Client: What is the target, and where does the nanobody sit on it?

Consultant: It is a YCII-related domain-containing protein from Alphaproteobacteria, possibly just one domain of it. The site spans a helix, a neighbouring strand and the stretch linking them.

Client: Here is the target sequence: MKPRFVLVVASSPKPGRESEYAEWYDLVHLPDVCKAKGVLNGRRLIALDSSPATPPGAQISVFDLDVEDPAAVMAEIMERTRSGEFGSSDSVDSASVKIWYYKPA

And the starting nanobody: QVQLQESGGGLVQAGGSLRLSCVASGRTISNDFMVWFRQAPGKERKFVAAILNENTFYAESVKGRFTISRDNAKNTVHLQMNSLKPEDTAVYYCHSFSLSTRESYWGKGTQVTVSS

Modelled complex:
């Protein structure tokens, strides 16, 4: 199915907490984000050392969205995290987080 | 003690502009997820715009008209509101959220009224 939008998130763990970050991301964060309205799926991608250009982060996540406004997805994720329904992790380097919206051509 | 204080609201004619500010004290907000919400009478509080690091986010209804920015030296977030419409009338709230600690704080709000 062709999504209306794609959410791309780059992020990095705090130094020395790579395993904690990866475990939380895969077991908690990805499932939580996929509960938000209109999020169809998500996956985490790890930057390869062989990349010819500098990756935007150690990892990116890609989420297919069926929504009218991708920013509403971010607002829902933030609210459900603030309320404690969605998990959060101190292993994330919060300064590293970058977010993009794309759409199929 | 953490406090967020909004300012810059007021009464403006449709098509006009306002600049809201949110000054934080008691914590540094440079890496917080900073959000503007608005609430019209009898309506739910709705997302307007947010900033995290260099990343900015806008509700579809305000894209191209509103601009969020951050001045880390003054520990302040701004919302520039151009081409204002009567439907933008609401109390505007500043909200900070730490992704790492899950601490969040709300400002008291500033009224924006857009007349025809």
């Amino acid at each position: 199915m062709k999504p209306r939008f794609v959410l791309v998130v780059a992020s990095s763990p705090k130094p020395g907490r790579e395993s904690e970050y990866a475990e939380w991301y895969d077991l908690v964060h990805l499932p939580d984000v996929c509960k938000a309205k209109g999020v169809l799926n998500g996956r985490r991608l790890i930057a390869l050392d062989s990349s010819p250009a500098t990756p935007p982060g150690a990892q990116i996540s890609v989420f297919d969205l069926d929504v009218e406004d991708p920013a509403a997805v971010m607002a829902e994720i933030m609210e459900r995290t603030r309320s404690g329904e969605f998990g959060s992790s101190d292993s994330v380097d919060s300064a590293s987080v970058k977010i993009w919206y794309y759409k199929p051509a | 003690q953490v406090q967020l204080q909004e300012s810059g609201g007021g009464l403006v004619q449709a098509g006009g502009s306002l600049r809201l500010s949110c000054v934080a004290s008691g914590r540094t907000i440079s890496n917080d997820f900073m959000v503007w919400f608005r609430q019209a009478p009898g309506k739910e509080r709705k997302f307007v715009a947010a900033i995290l690091n260099e990343n900015t986010f806008y509700a579809e209804s305000v894209k191209g008209r509103f601009t969020i920015s951050r001045d880390n030296a003054k520990n302040t977030v701004h919302l520039q509101m151009n081409s204002l419409k009567p439907e933008d009338t609401a109390v505007y709230y500043c909200h900070s959220f730490s992704l790492s600690t899950r601490e969040s704080y709300w400002g008291k709000g500033t009224q924006v009224t857009v007349s025809s």

Consultant: Numbering is sequential along each chain, with no antibody scheme. Every structure, and every gain, loss or tie, is a computed estimate rather than a measurement.

Client: What does Asn31 to Asp do in the binder's CDR1? The asparagine grazes the target's Ser94 and Ala95.

Consultant: It is predicted to weaken binding. No reliable pose emerges, and such light contacts don't explain why.

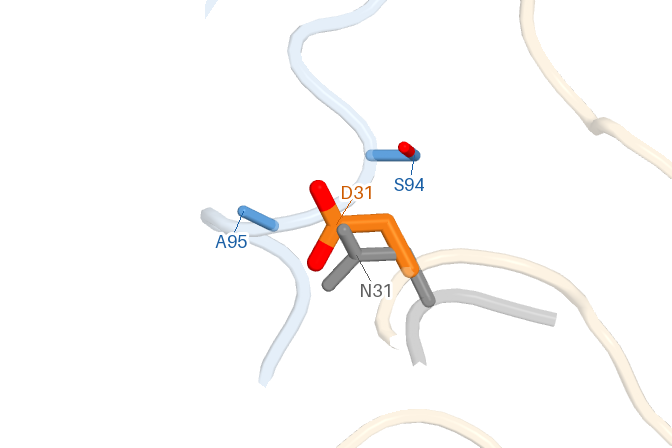
Asn31 to Asp near Ser94 and Ala95, with the old side chain gray, the new one orange and target residues blue. These views use one predicted model apiece and draw its polar contacts as dashes; the description keeps to bonds found in a majority of the models.

Client: And Asn31 to Tyr with Asn53 to Met? In CDR2, Asn53 hydrogen-bonds to the target's backbone at Ser94, Ala95 and Val97.

Consultant: The predicted effect is negative, and the placement is uncertain. Methionine cannot replace those bonds, though either substitution could be responsible.

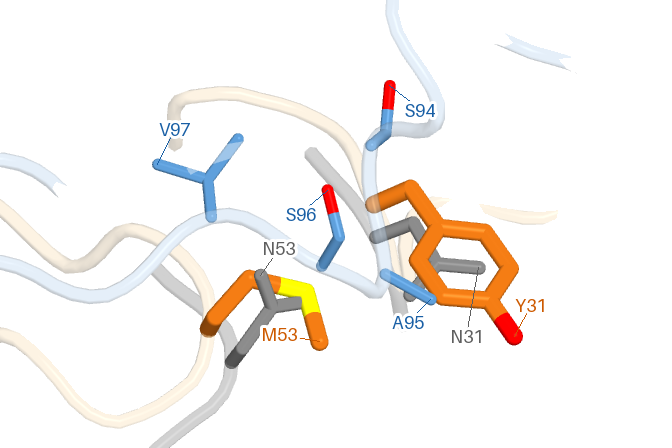
Asn53 to Met and Asn31 to Tyr, with target residues Ser94 to Val97.

Client: What about Leu52 to Pro and Tyr58 to Phe in CDR2? The leucine rests on the target's Val97, while the tyrosine brushes Asp69 and Ala71.

Consultant: The pair comes out behind in the prediction, without a dependable pose. Proline may distort the loop, but its effect isn't isolated.

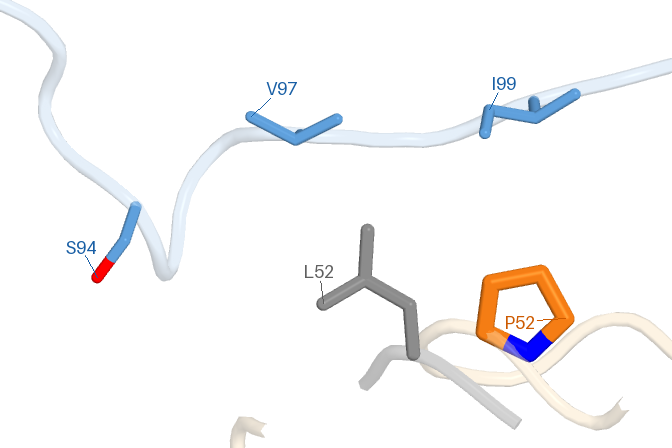
Leu52 to Pro, with the target's Ser94, Val97 and Ile99.

Client: Suppose Asn53 to Phe, at that backbone-bonding position, accompanies Arg102 to Ser in CDR3, where arginine lies against the target's Ser88?

Consultant: That variant is less likely to bind, by the model, which cannot place it confidently. Losing the asparagine's amide is one plausible cause.

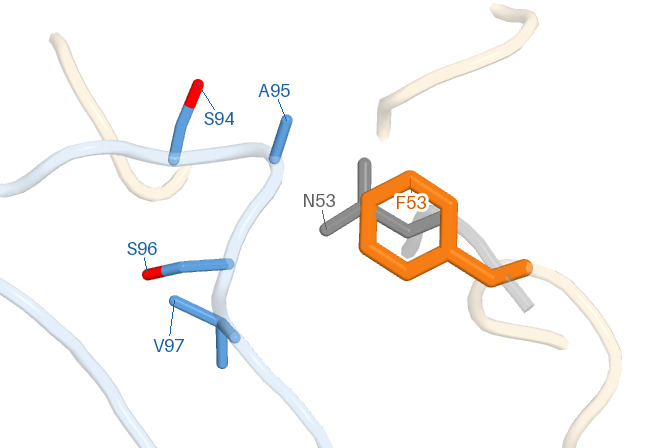
Asn53 to Phe, with target residues Ser94 to Val97.

Client: How about Asn53 to Ile with Phe57 to Ile? That CDR2 ring sits against the target's Met74, Ile99 and Tyr101.

Consultant: Together they are predicted to be deleterious. The pose is unresolved, though I suspect the missing Asn53 hydrogen bonds again.

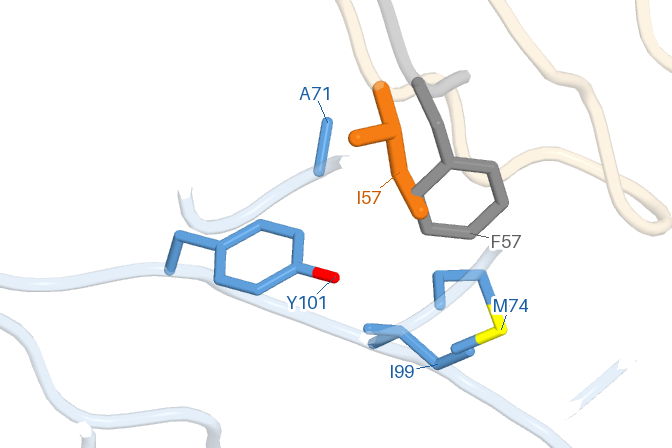
Phe57 to Ile, with the target's Ala71, Met74, Ile99 and Tyr101.

Client: And Phe33 to Leu with Ser104 to Asp? Phe33 in CDR1 covers the target's Met74 and Met78; Ser104 in CDR3 touches Arg82.

Consultant: This is predicted to weaken binding, leaving no trustworthy pose. Leucine may cover the methionines less well than a broad ring.

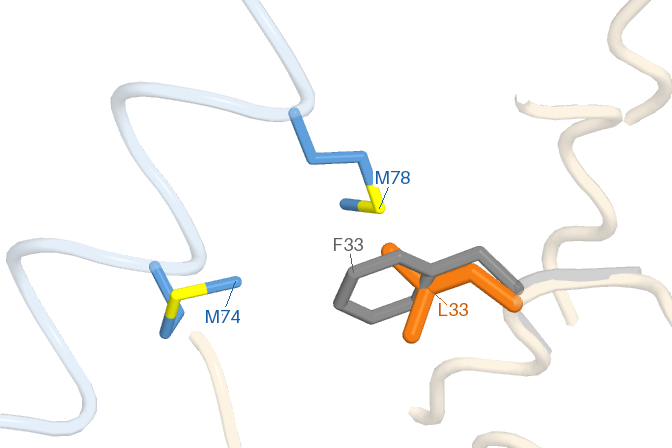
Phe33 to Leu, with the target's Met74 and Met78.

Client: What of Asn55 to Ser with Phe97 to Leu? Asn55 in CDR2 bonds to the target's backbone at Val97 and Ile99; Phe97 in CDR3 contacts Met78, Thr81 and Arg82.

Consultant: The pair comes out ahead in the prediction and becomes the current lead. Ser55 keeps the bond to the target's Ile99, and Leu97 still meets Met78 and Arg82. The binder's Asn31 and Arg102 gain packing, while Asn53 loses its bond to Ala95. Smaller side chains may seat better, but neither earns sole credit.

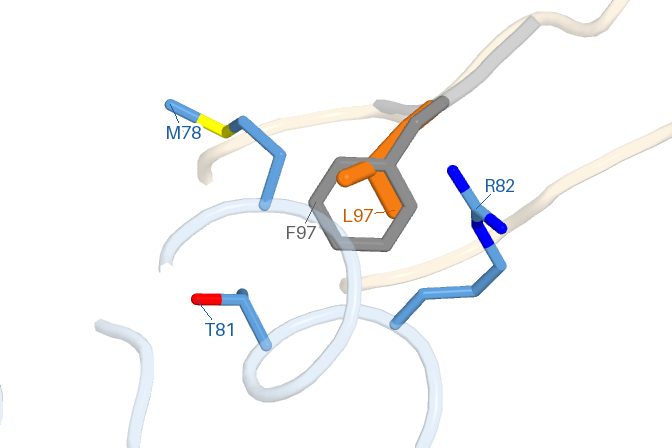
Phe97 to Leu, with the target's Met78, Thr81 and Arg82.

Client: Then Leu99 to Ile and Ser100 to Asn in CDR3? The leucine skims the target's Ser88, Ser89, Ser94 and Val97; the serine leans on Asp90.

Consultant: They are predicted to strengthen binding greatly, and both join the current lead. The binder's Ile99 settles against the target's Ser94, while Asn100 hydrogen-bonds with Ser88 and the backbone of Ser89, Asp90 and Val92. That network probably anchors CDR3, although isoleucine may contribute too.

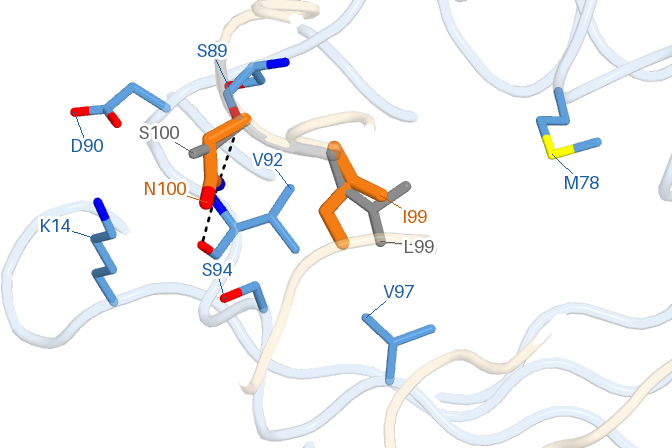
Ser100 to Asn and Leu99 to Ile, with the target's Ser89, Asp90, Val92 and Ser94.

Client: What about Glu54 to Gln with Phe57 to Tyr? Glu54 in CDR2 touches the target's Lys98, and Phe57 still meets Met74, Ile99 and Tyr101.

Consultant: The predicted effect is strongly negative, with no settled pose. Removing the charge near lysine or burying a hydroxyl could each be costly.

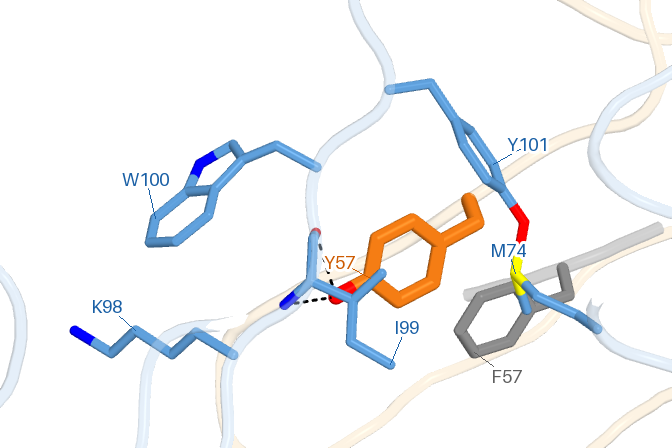
Phe57 to Tyr, with the target's Met74, Ile99 and Tyr101.

Client: And Glu54 to Tyr alone, at that Lys98 contact?

Consultant: It is far less likely to bind, by the model, and cannot be placed reliably. The lysine seems to prefer an acidic neighbour.

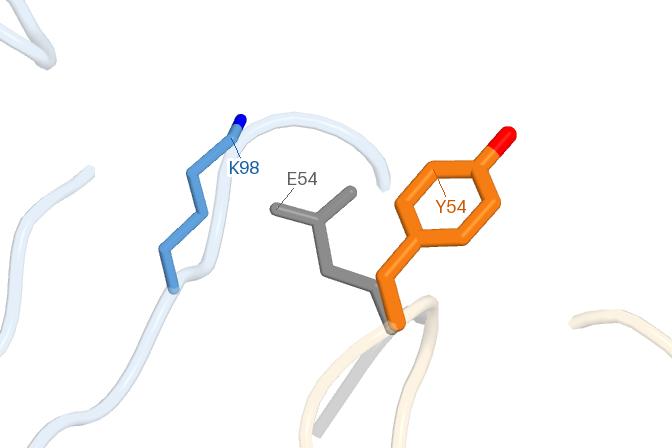
Glu54 to Tyr, with the target's Lys98.

Client: How does Phe33 to Asn fare? Here the ring rests on the target's Met78.

Consultant: It is predicted to be highly deleterious, and no convincing pose results. A small polar group presumably leaves the methionine poorly covered.

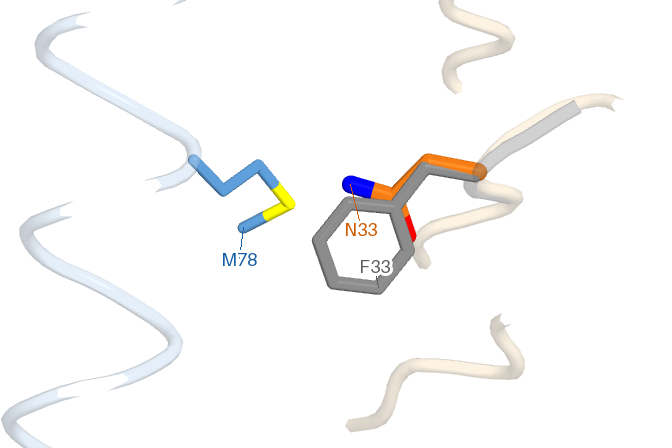
Phe33 to Asn beside the target's Met78, with the variant overlaid on the earlier design's pose.

Client: And Asn31 to Ser with Asn100 to Ser? Asn31 now sits against the target's Ser94 and Ala95, and Asn100 bonds along the Ser88 to Val92 loop.

Consultant: They come out far behind in the prediction. Ser31 retains only Ser94, and the binder's Val35 leaves Met78. Ser100 keeps its main-chain bonds but loses those to Ser89 and Val92, suggesting serine is too short.

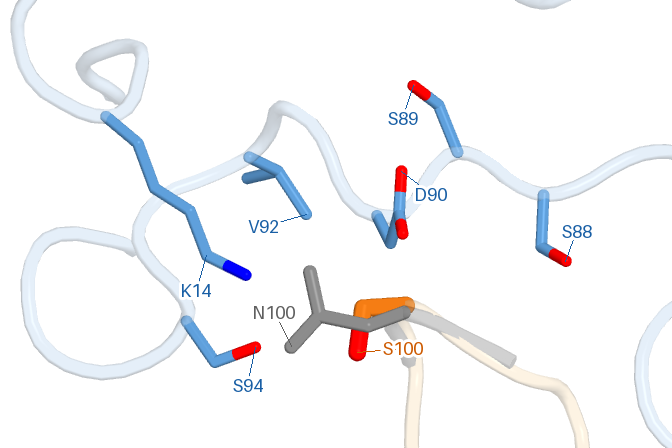
Asn100 to Ser, with the target's Ser88, Ser89, Asp90 and Val92.

Client: What about His95 to Glu with Asn100 to Tyr, at that same loop? His95 in CDR3 hydrogen-bonds to the target's Arg82.

Consultant: The pair is predicted to weaken binding sharply. Glu95 forms a salt bridge with Arg82, but Tyr100 merely touches Asp90, and the binder's Leu97 and Ile99 lose some packing. The vanished loop bonds probably outweigh the bridge.

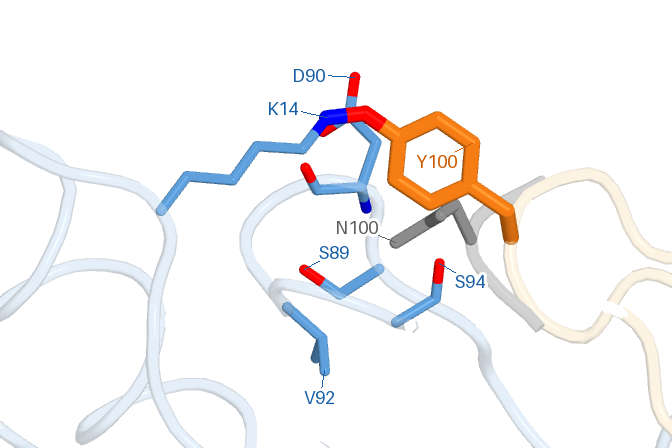
Asn100 to Tyr, with the target's Ser89, Asp90 and Val92.

Client: And Ser104 to Asp by itself? The serine now hardly reaches the target's Arg82.

Consultant: It is predicted to be beneficial and enters the current lead. Asp104 lies against Arg82 and forms a salt bridge, the likely source of the gain. That points to Leu33 as the problem in their shared trial, though the background differed.

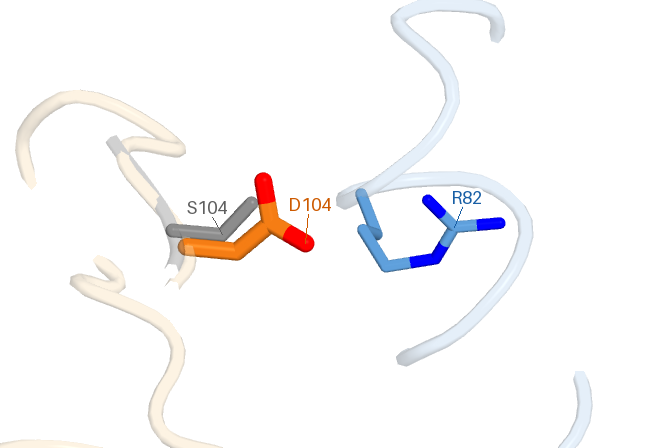
Ser104 to Asp, with the target's Arg82.

Client: What about His95 to Tyr with Asn100 to Lys? They contact the target's Arg82 and the Ser88 to Val92 loop, respectively.

Consultant: The predicted effect is heavily negative, and the pose is doubtful. Lysine probably cannot reproduce asparagine's bonding, though tyrosine may also interfere.

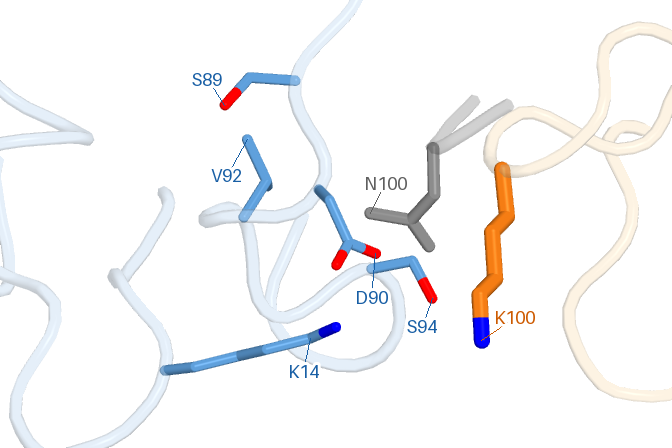
Asn100 to Lys, with the target's Lys14, Ser89, Asp90 and Val92.

Client: And Glu54 to Asp with Phe57 to Ile? Glu54 now just brushes the target's Lys98, while Phe57 meets Met74, Ile99 and Tyr101.

Consultant: This is predicted to be roughly neutral, so the current lead stays. Asp54 makes a salt bridge with Lys98, and Ile57 trades the target's Ile99 for Ala71. Both may be tolerated, or a gain may offset a loss.

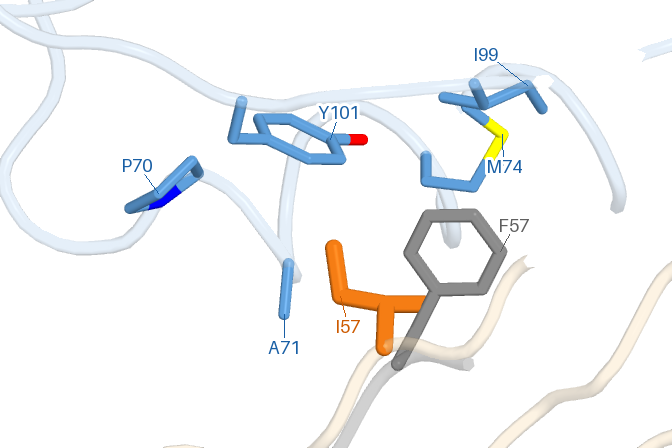
Phe57 to Ile, with the target's Ala71, Met74, Ile99 and Tyr101.

Client: How about Phe33 to Gln with Ile99 to Arg? The ring covers the target's Met74 and Met78, and the isoleucine touches Ser94.

Consultant: That design is much less likely to bind, by the model, and lacks a credible pose. Both substitutions replace hydrophobic packing with polar groups, so either could hurt.

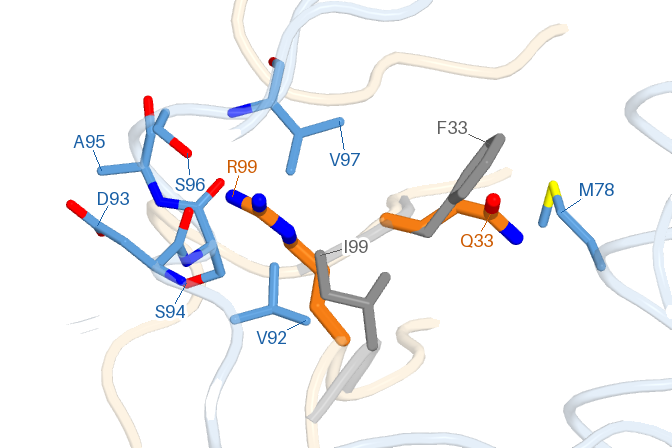
Ile99 to Arg and Phe33 to Gln near the target's Met78, Val92 and Ser94, with the variant overlaid on the earlier design's pose.

Client: And Asn53 to Asp alone? The asparagine still bonds to the target's backbone at Ser94 and Val97.

Consultant: It comes out well behind in the prediction, with no clear placement. Aspartate has a similar shape but cannot donate side-chain hydrogen bonds, which suggests this spot needs a donor.

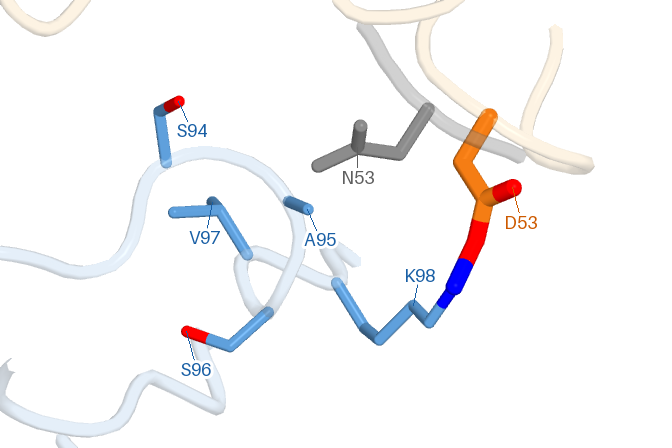
Asn53 to Asp, with target residues Ser94 to Lys98.

Client: What of Ser55 to Asn with Arg102 to Pro? Ser55 bonds to the backbone of the target's Ile99; Arg102 lies along Thr81, Gly84 and Ser88.

Consultant: They are predicted to weaken binding substantially. Asn55 regains its bond to the target's Val97, but Pro102 only grazes Ser88, and Asn100 loses its bond there. Proline may unsettle CDR3, although the effects aren't separated.

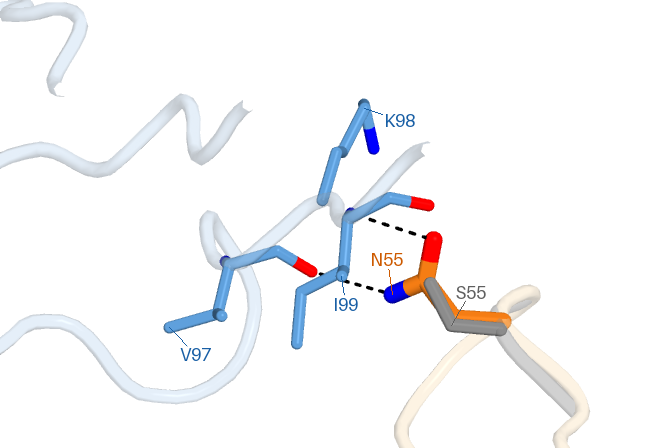
Ser55 to Asn, with the target's Val97, Lys98 and Ile99.

Client: Which design is best overall?

Consultant: The one carrying Asn55 to Ser, Phe97 to Leu, Leu99 to Ile, Ser100 to Asn and Ser104 to Asp. Its modelled interface is confident, and it comes out far ahead of the start in the prediction.

Its sequence is: QVQLQESGGGLVQAGGSLRLSCVASGRTISNDFMVWFRQAPGKERKFVAAILNESTFYAESVKGRFTISRDNAKNTVHLQMNSLKPEDTAVYYCHSLSINTREDYWGKGTQVTVSS

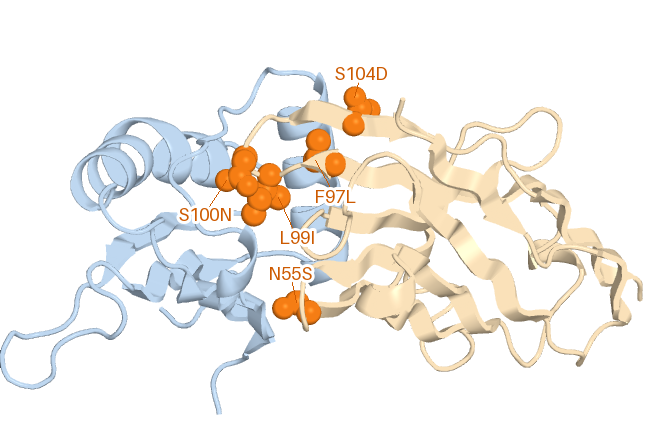
The final complex, with the target pale blue, the binder pale orange and side chains that differ from the start as orange spheres.

Client: So what does this target want from a binder?

Consultant: The predictions favor compact amides facing its exposed backbone: the binder's Asn53 at Ser94 and Val97, and Asn100 at Ser89 and Val92. They favor hydrophobic cover over the target's Met74 and Met78, from Phe33, Leu97 and Phe57, where isoleucine may also serve. Acidic side chains suit its positive charges, with Asp104 at Arg82 and glutamate or aspartate at binder position 54 near Lys98. The binder's Ser55, Ile99 and Arg102 belong to the favored design, though none is tested alone.

The predictions argue against replacing Asn53, Asn100 or Phe33, putting aspartate at binder position 31 or removing the acid at 54. Proline at 52 or 102 is also suspect, as is any salt bridge gained at the expense of the bonds to the target's backbone.